Engineer: The target is the sulfurtransferase complex subunit TusB from Gammaproteobacteria: MGALHIVSRGGFAPSSLATCLRFLHPGDVLLLVDAAVEAAVHGSPGARQLAALPAGVTVRVLVSSLLEAGSAGRRLIKGAEFVDFDGFVDLADACTTSVSWG

The starting nanobody, numbered sequentially like the target, is: EVQLQASGGGFVQPGGSLRLSCAASGSTSGVYLIGWFRQAPGKEREFVSAISLSSSGTSYYADSVKGRFTISRDNSKNTVYLQMNSLRAEDTATYYCAPFRVGGGASYYDYWGQGTQVTVSS

Here is the predicted structure of the unmutated complex.
């Protein structure tokens, strides 16, 4: 029931992901879309940023973005789960607010 | 738990066509999409195509196969098909189908079952 944080850019410091991480609270959902989905790939540079993720934050990755980025089929970091577009809509409805980063 | 079985591979000349089948058994509850992947010897597995199991039925294609391959679904047979036209030598690979499911991610590719071999001889 926390806030939905939508990150759409990967990137360089200071990155949208790095900025977003400073505002996360337990119960929030981090949704990775577009270029940001690479941060969910095990061993990627962005995955190291997610090591600072607060306990109780849920990570979701938009499958269509993984497919478009060519990262589908690669191992994801522990705890990251797929959502499709309908699942994204469900998250937006269930969360108290939404914040876009990037 | 869903189980997927890929079939329909074979030998084909360049420019030819094949149709692969991915038959689903068990429950598809919690499965977002069924996807096709391929792997040639010595190469990483790569995405080929996927189709959403939602009412939208949205289809996805890797750039290398757009315009040549078509993914479709027959709900009455619980089967996803990959129609491959205008085949090229670089399409030679073992083809696998796999689910994108709720709770998937970290262990997504741990179990893909057996694939079906497609060989395009030049």

Analyst: Every structure and effect on binding here comes from computational prediction, not measurement.

Engineer: Round one makes G104->L and Y108->R in the nanobody's CDR3. G104 has a backbone hydrogen bond with target F82, and Y108 packs against target G73 and F82. Is predicted binding worse than the starting design's?

Analyst: Yes, worse. The variant has no reliable pose. Losing glycine's flexibility or tyrosine's flat ring could each disturb the fit around F82.

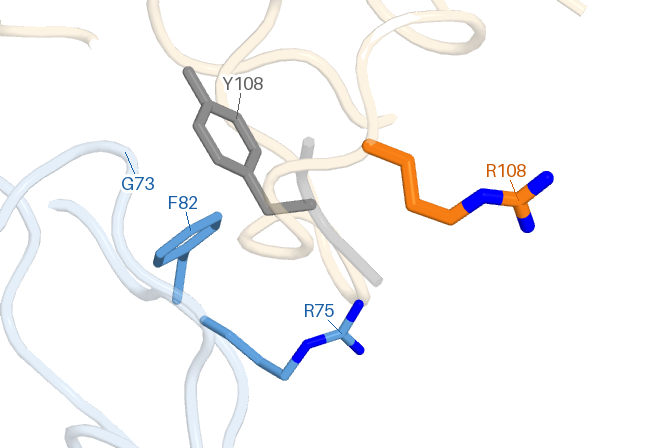
Y108->R overlaid on the earlier pose near target G73, R75 and F82, with the old side chain gray, the new one orange and target residues blue. Each close-up shows one of several predicted models, with close polar atoms joined by dashes; the discussion ignores those that don't recur across predictions.

Engineer: Rate F100->I, G104->N and D110->E, all in CDR3: helps, hurts or neutral? F100 contacts target V63, L67, A72 and F82, and D110 forms a salt bridge with target R75.

Analyst: Hurts, by prediction, and the placement is uncertain. Glutamate keeps the charge, but isoleucine may cover less of that hydrophobic patch.

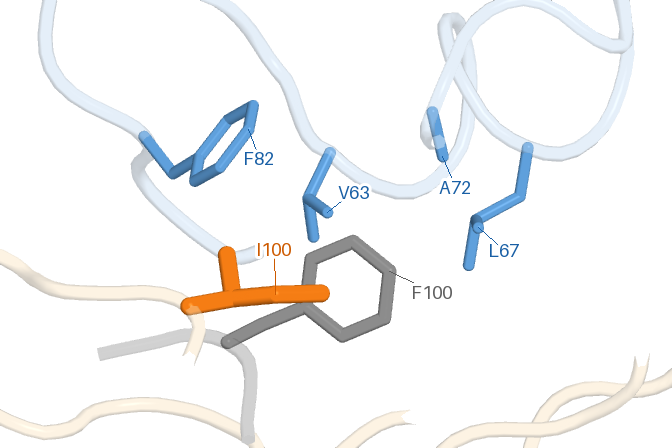
F100->I beside target V63, L67, A72 and F82.

Engineer: How do A106->Y, Y108->F and D110->E look? A106 only brushes target R75 through K78, and A80.

Analyst: Poor; computed binding deteriorates, with no dependable pose. Added bulk, a missing hydroxyl or a longer acid could each be responsible.

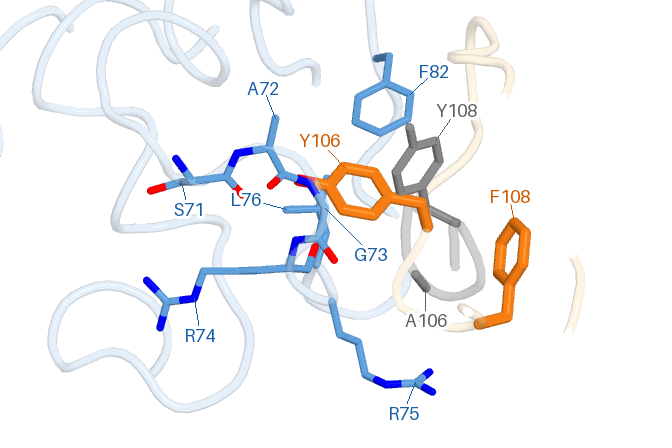
A106->Y and Y108->F overlaid on the earlier pose near target S71 through L76, and F82.

Engineer: Do S54->V in CDR2, plus G105->S and S107->R in CDR3, undermine the parent? S54 grazes target D86, G105 target L76, A80 and F82, and S107 target R75.

Analyst: Yes, predicted binding falls and the pose is unresolved. An arginine beside target R75 might be repelled.

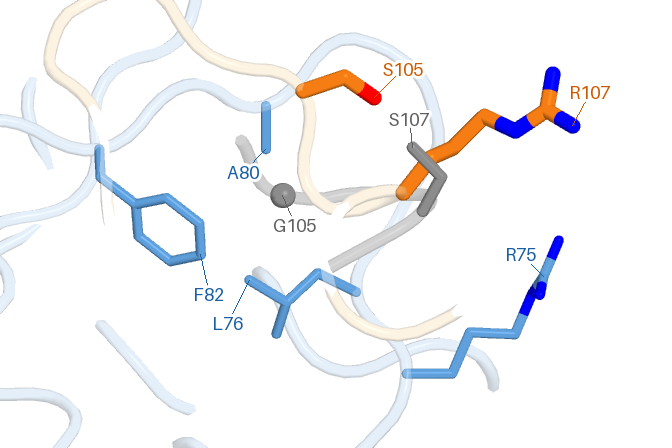
G105->S and S107->R near target R75, L76, A80 and F82.

Engineer: Next are L33->Q in CDR1 and Y109->R in CDR3. L33 rests on target V63, and Y109 on target R74 and R75. Is binding expected to be worse?

Analyst: Yes, far worse, with no trustworthy pose. Replacing a ring that lies against two arginines with another positive charge is a plausible cause, though glutamine may contribute.

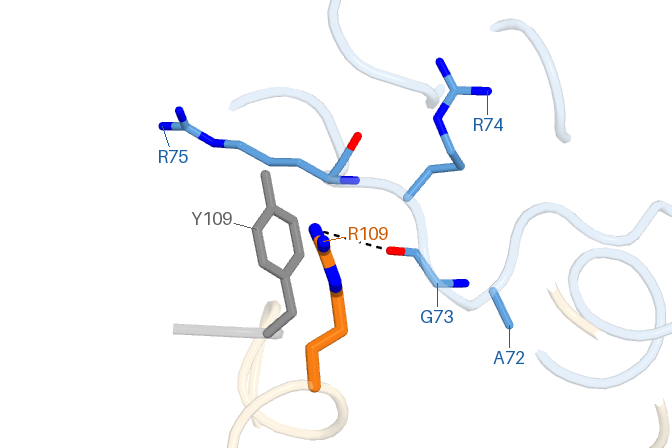
Y109->R beside target A72, G73, R74 and R75.

Engineer: Rate G30->N in CDR1 with S54->D. G30 has no stable target contact, and S54 just reaches target D86.

Analyst: Helps, in the prediction, so this becomes the parent. Neither new residue holds a steady contact, although nanobody Y60 gains packing on target E68. Any benefit seems indirect, and the contacts don't explain it.

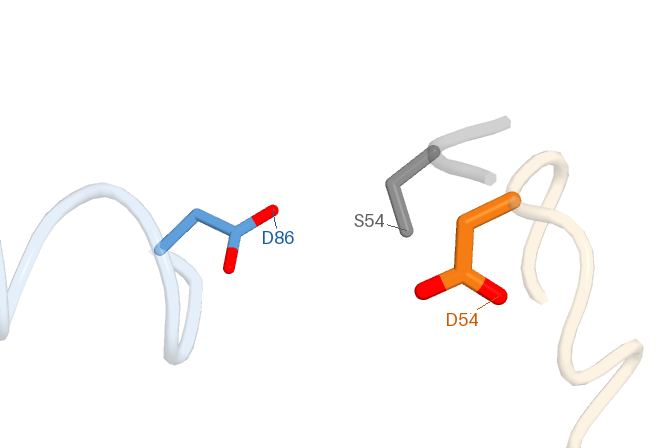
S54->D with target D86.

Engineer: How do S55->P in CDR2 and G105->T look? S55 makes no lasting contact, while G105 skims target L76, A80, E81 and F82.

Analyst: Very poor; modelled binding drops sharply and the pose is uncertain. Proline may distort CDR2, but the two mutations can't be separated here.

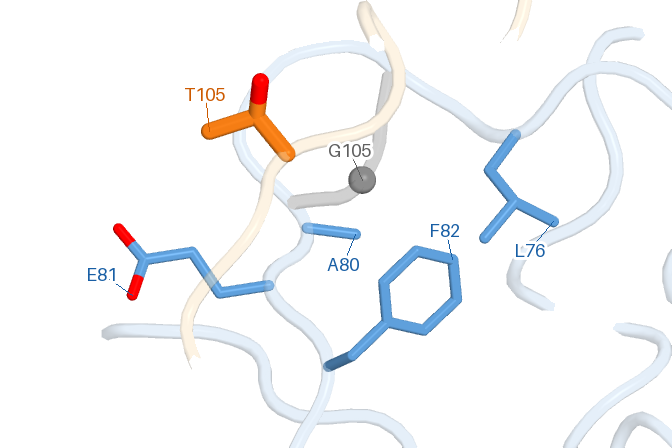
G105->T near target L76, A80, E81 and F82.

Engineer: Do A50->F, G103->K and G105->L undermine the parent? A50 in CDR2 packs against target L67, and G103 in CDR3 grazes target E81.

Analyst: Yes, badly, according to the prediction, and no clear pose emerges. Three tiny residues become large where the chains approach closely, so crowding is likely.

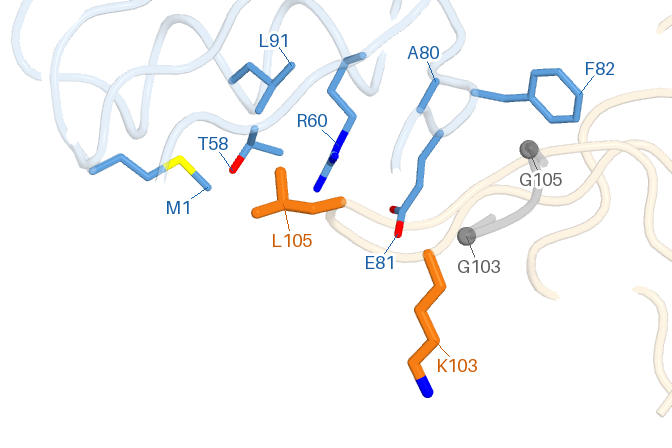
G105->L and G103->K overlaid on the earlier pose, with target residues including A80, E81 and F82.

Engineer: Now L33->D and G104->P. L33 contacts target V63 and L67, and G104 keeps its backbone bond to target F82. Is predicted binding worse?

Analyst: Yes, much worse, without a credible pose. Aspartate brings charge to a hydrophobic surface, and proline is rigid and lacks a backbone NH. Either could be costly.

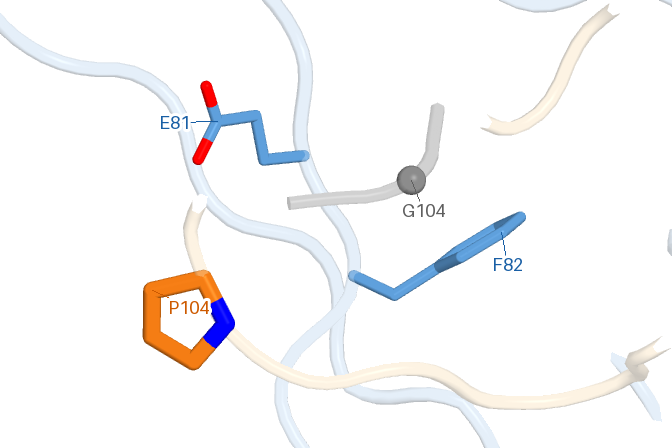
G104->P overlaid on the earlier pose beside target E81 and F82.

Engineer: Rate Y32->H, G104->A and G105->S. Y32 in CDR1 lies against target F82, V83 and D84.

Analyst: Hurts computed binding. H32 packs on target V63 and D84 and hydrogen-bonds to D84, but leaves F82 and V83. A104 loses the backbone bond, and S105 touches only lightly. The new polar contact apparently can't repay those losses.

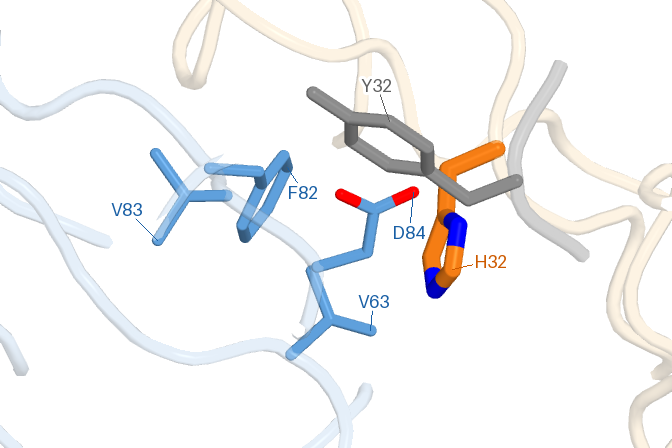
Y32->H with target V63, F82, V83 and D84.

Engineer: How do Y32->R, G104->L and A106->M look? In this parent, A106 packs against target K78.

Analyst: Poor; predicted binding declines. The pose shifts: R32 forms a salt bridge with target D84, L104 meets target L91, and M106 makes a backbone hydrogen bond to target E81. Nanobody L33 leaves target L67, and the bond to F82 is gone, so the new contacts seem to displace more useful ones.

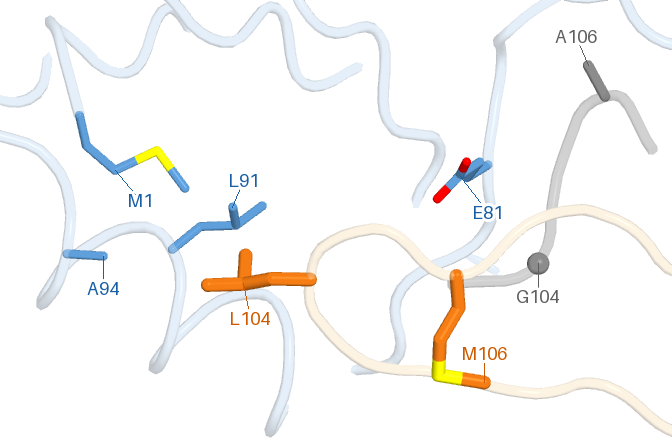
A106->M and G104->L near target M1, E81, L91 and A94, with the old binder overlaid on the new pose.

Engineer: Do L33->A, R101->K and G105->T undermine the parent? L33 sits on target V63 and L67, R101 in CDR3 grazes target F82, and G105 skims the target around A80.

Analyst: No, they build on it with a large predicted gain, making a new parent. All three new residues touch the target only lightly. Nanobody Y32 moves off target F82 and V83 onto helix residues V63, S64 and L67, while nanobody F37 leaves target A72. Alanine may make room for the tyrosine, though no mutation is isolated. Evidently T105 can be accommodated.

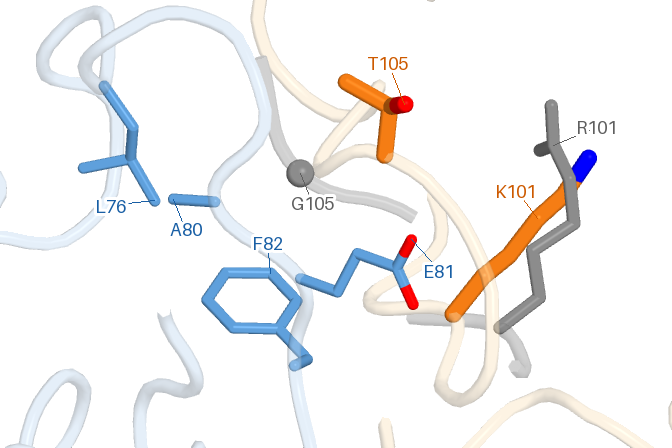
G105->T and R101->K near target L76, A80, E81 and F82.

Engineer: Next, K101->F and V102->T in CDR3. K101 brushes target F82, and V102 packs on target F82, V83 and D84. Is binding predicted to be worse?

Analyst: Yes, far worse. F101 still only grazes F82, and T102 retains just D84. Threonine resembles valine in shape, so its hydroxyl may be what fits poorly on this hydrophobic strand, though phenylalanine could share the blame.

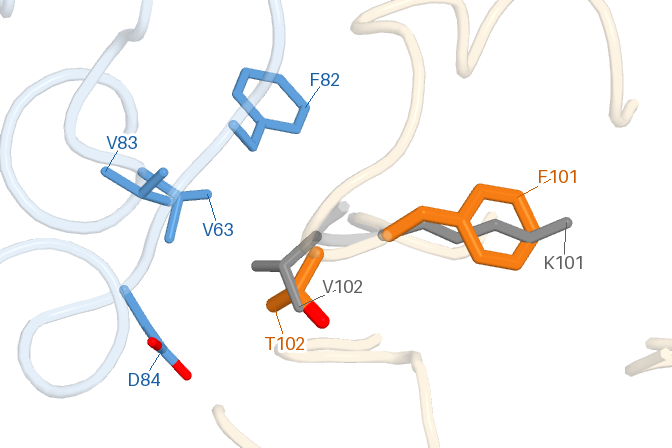
V102->T and K101->F with target V63, F82, V83 and D84.

Engineer: Rate A50->G with G103->S. A50 now touches target L67 lightly, and G103 is the residue whose backbone bonds to target F82.

Analyst: Hurts, as modelled. G50 has no steady contact, and S103 loses the hydrogen bond. That pairing may need a backbone shape that glycine adopts most easily.

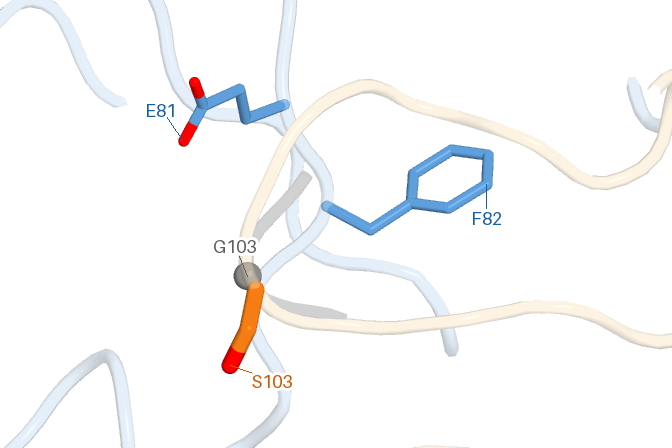
G103->S beside target E81 and F82.

Engineer: How do A33->L and F100->S look? A33 grazes target L67, and F100 spans target V63, L67, A72 and F82.

Analyst: Very poor; expected binding falls steeply, with no settled pose. Serine probably leaves a hole in the middle of the interface, and restoring leucine may add to the cost.

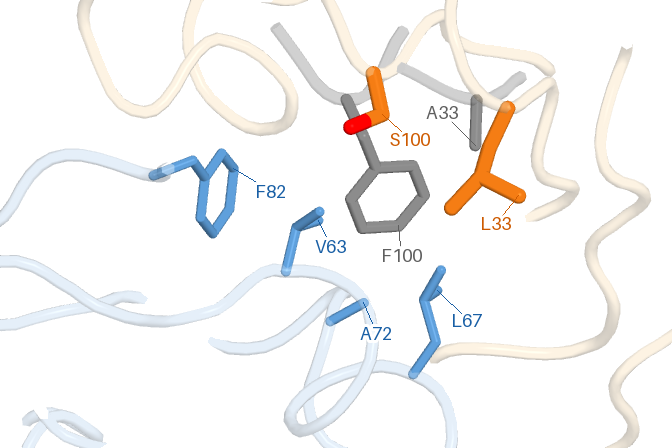
F100->S and A33->L with target V63, L67, A72 and F82.

Engineer: Do K101->R and G104->S undermine the parent? K101 skims target F82, and G104 now only brushes target A80, E81 and F82.

Analyst: No, predicted binding keeps pace, and the parent stays. Both keep their light contacts, and nanobody Y108 gains target L76. With the backbone bond at 103, position 104 seems to accept serine. Lysine at 101 also looks inessential to the earlier gain.

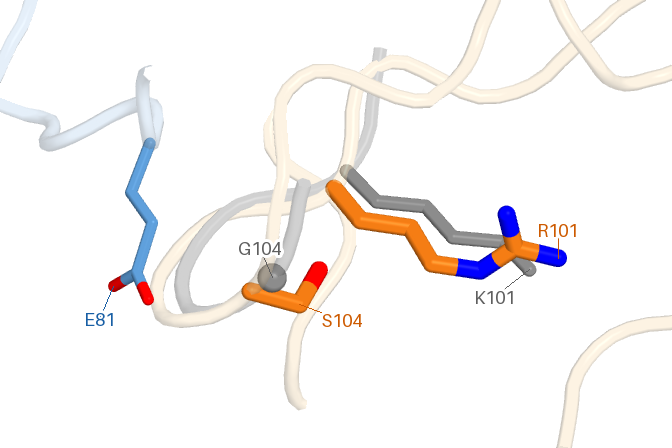
G104->S and K101->R near target E81.

Engineer: Now A33->S, F100->I and Y108->P. A33 and F100 sit as before. Y108 packs on target A72, G73 and F82 and hydrogen-bonds to the backbone of G73 and R74. Is computed binding worse?

Analyst: Yes, worse. S33 still grazes target L67, but I100 keeps only F82 and P108 has no stable contact. Nanobody A106 also loses its backbone bond to target A80, Y32 leaves target S64, and F47 trades target A72 for G70. Removing both rings likely loosens the fit.

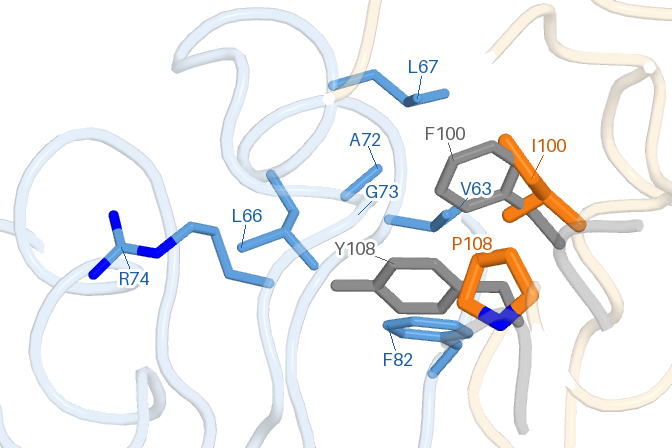
Y108->P and F100->I with target residues including V63, L67, G73 and F82.

Engineer: Rate A33->L, K101->R and T105->S. The parent residues lightly touch target L67, F82, and A80 with E81, respectively.

Analyst: Hurts greatly, by prediction. L33 regains target V63 and L67, R101 grazes F82, and S105 loses contact. Nanobody F37 and A50 gain packing, but F47 leaves target A72, and Y32 retreats from target S64 and L67 toward V83. Since arginine was tolerated earlier, leucine displacing Y32 is a likely cause, although T105->S may matter too.

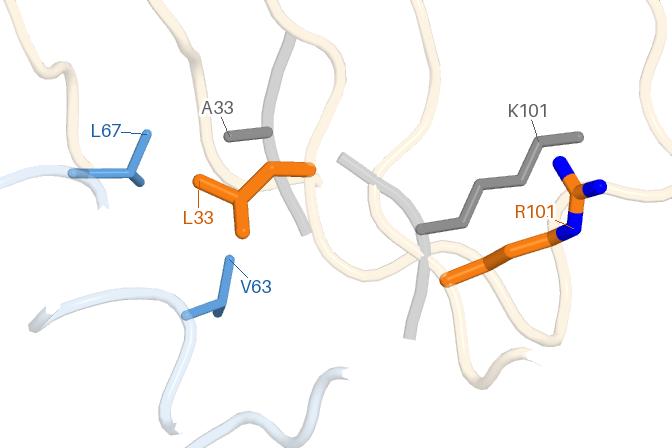
A33->L and K101->R with target V63 and L67.

Engineer: Which design is best overall?

Analyst: The round twelve design, carrying G30->N, L33->A, S54->D, R101->K and G105->T. It has a confidently modelled interface and is predicted to bind far better than the start: EVQLQASGGGFVQPGGSLRLSCAASGSTSNVYAIGWFRQAPGKEREFVSAISLDSSGTSYYADSVKGRFTISRDNSKNTVYLQMNSLRAEDTATYYCAPFKVGGTASYYDYWGQGTQVTVSS

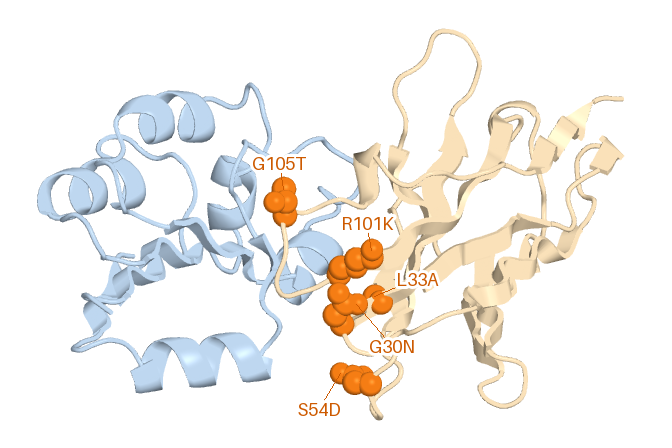
The final complex, with the target pale blue, the nanobody pale orange and side chains that differ from the start as orange spheres.

Engineer: What does this target want from a binder?

Analyst: The predictions favor aromatic cover over the hydrophobic surface formed by target V63, L67, A72 and F82. Nanobody F100 spans it, Y32 and framework F47 and Y60 lie against the helix, and framework F37 meets target G73. Nanobody Y108 adds packing and hydrogen bonds along the target's G73 loop, while Y109 rests on target R75 and L76.

At the target's strand, they favor hydrophobic V102 and small residues at 103 and 106, whose backbones bond to target F82 and A80. Alanine at nanobody position 33 appears to leave room for Y32.

They disfavor replacing the aromatic rings, adding bulk or proline at 103 and 104, putting positive charge near target R74 and R75, and trading hydrophobic packing for a polar contact with target D84. Every round changes several residues, so each single-position preference remains an inference.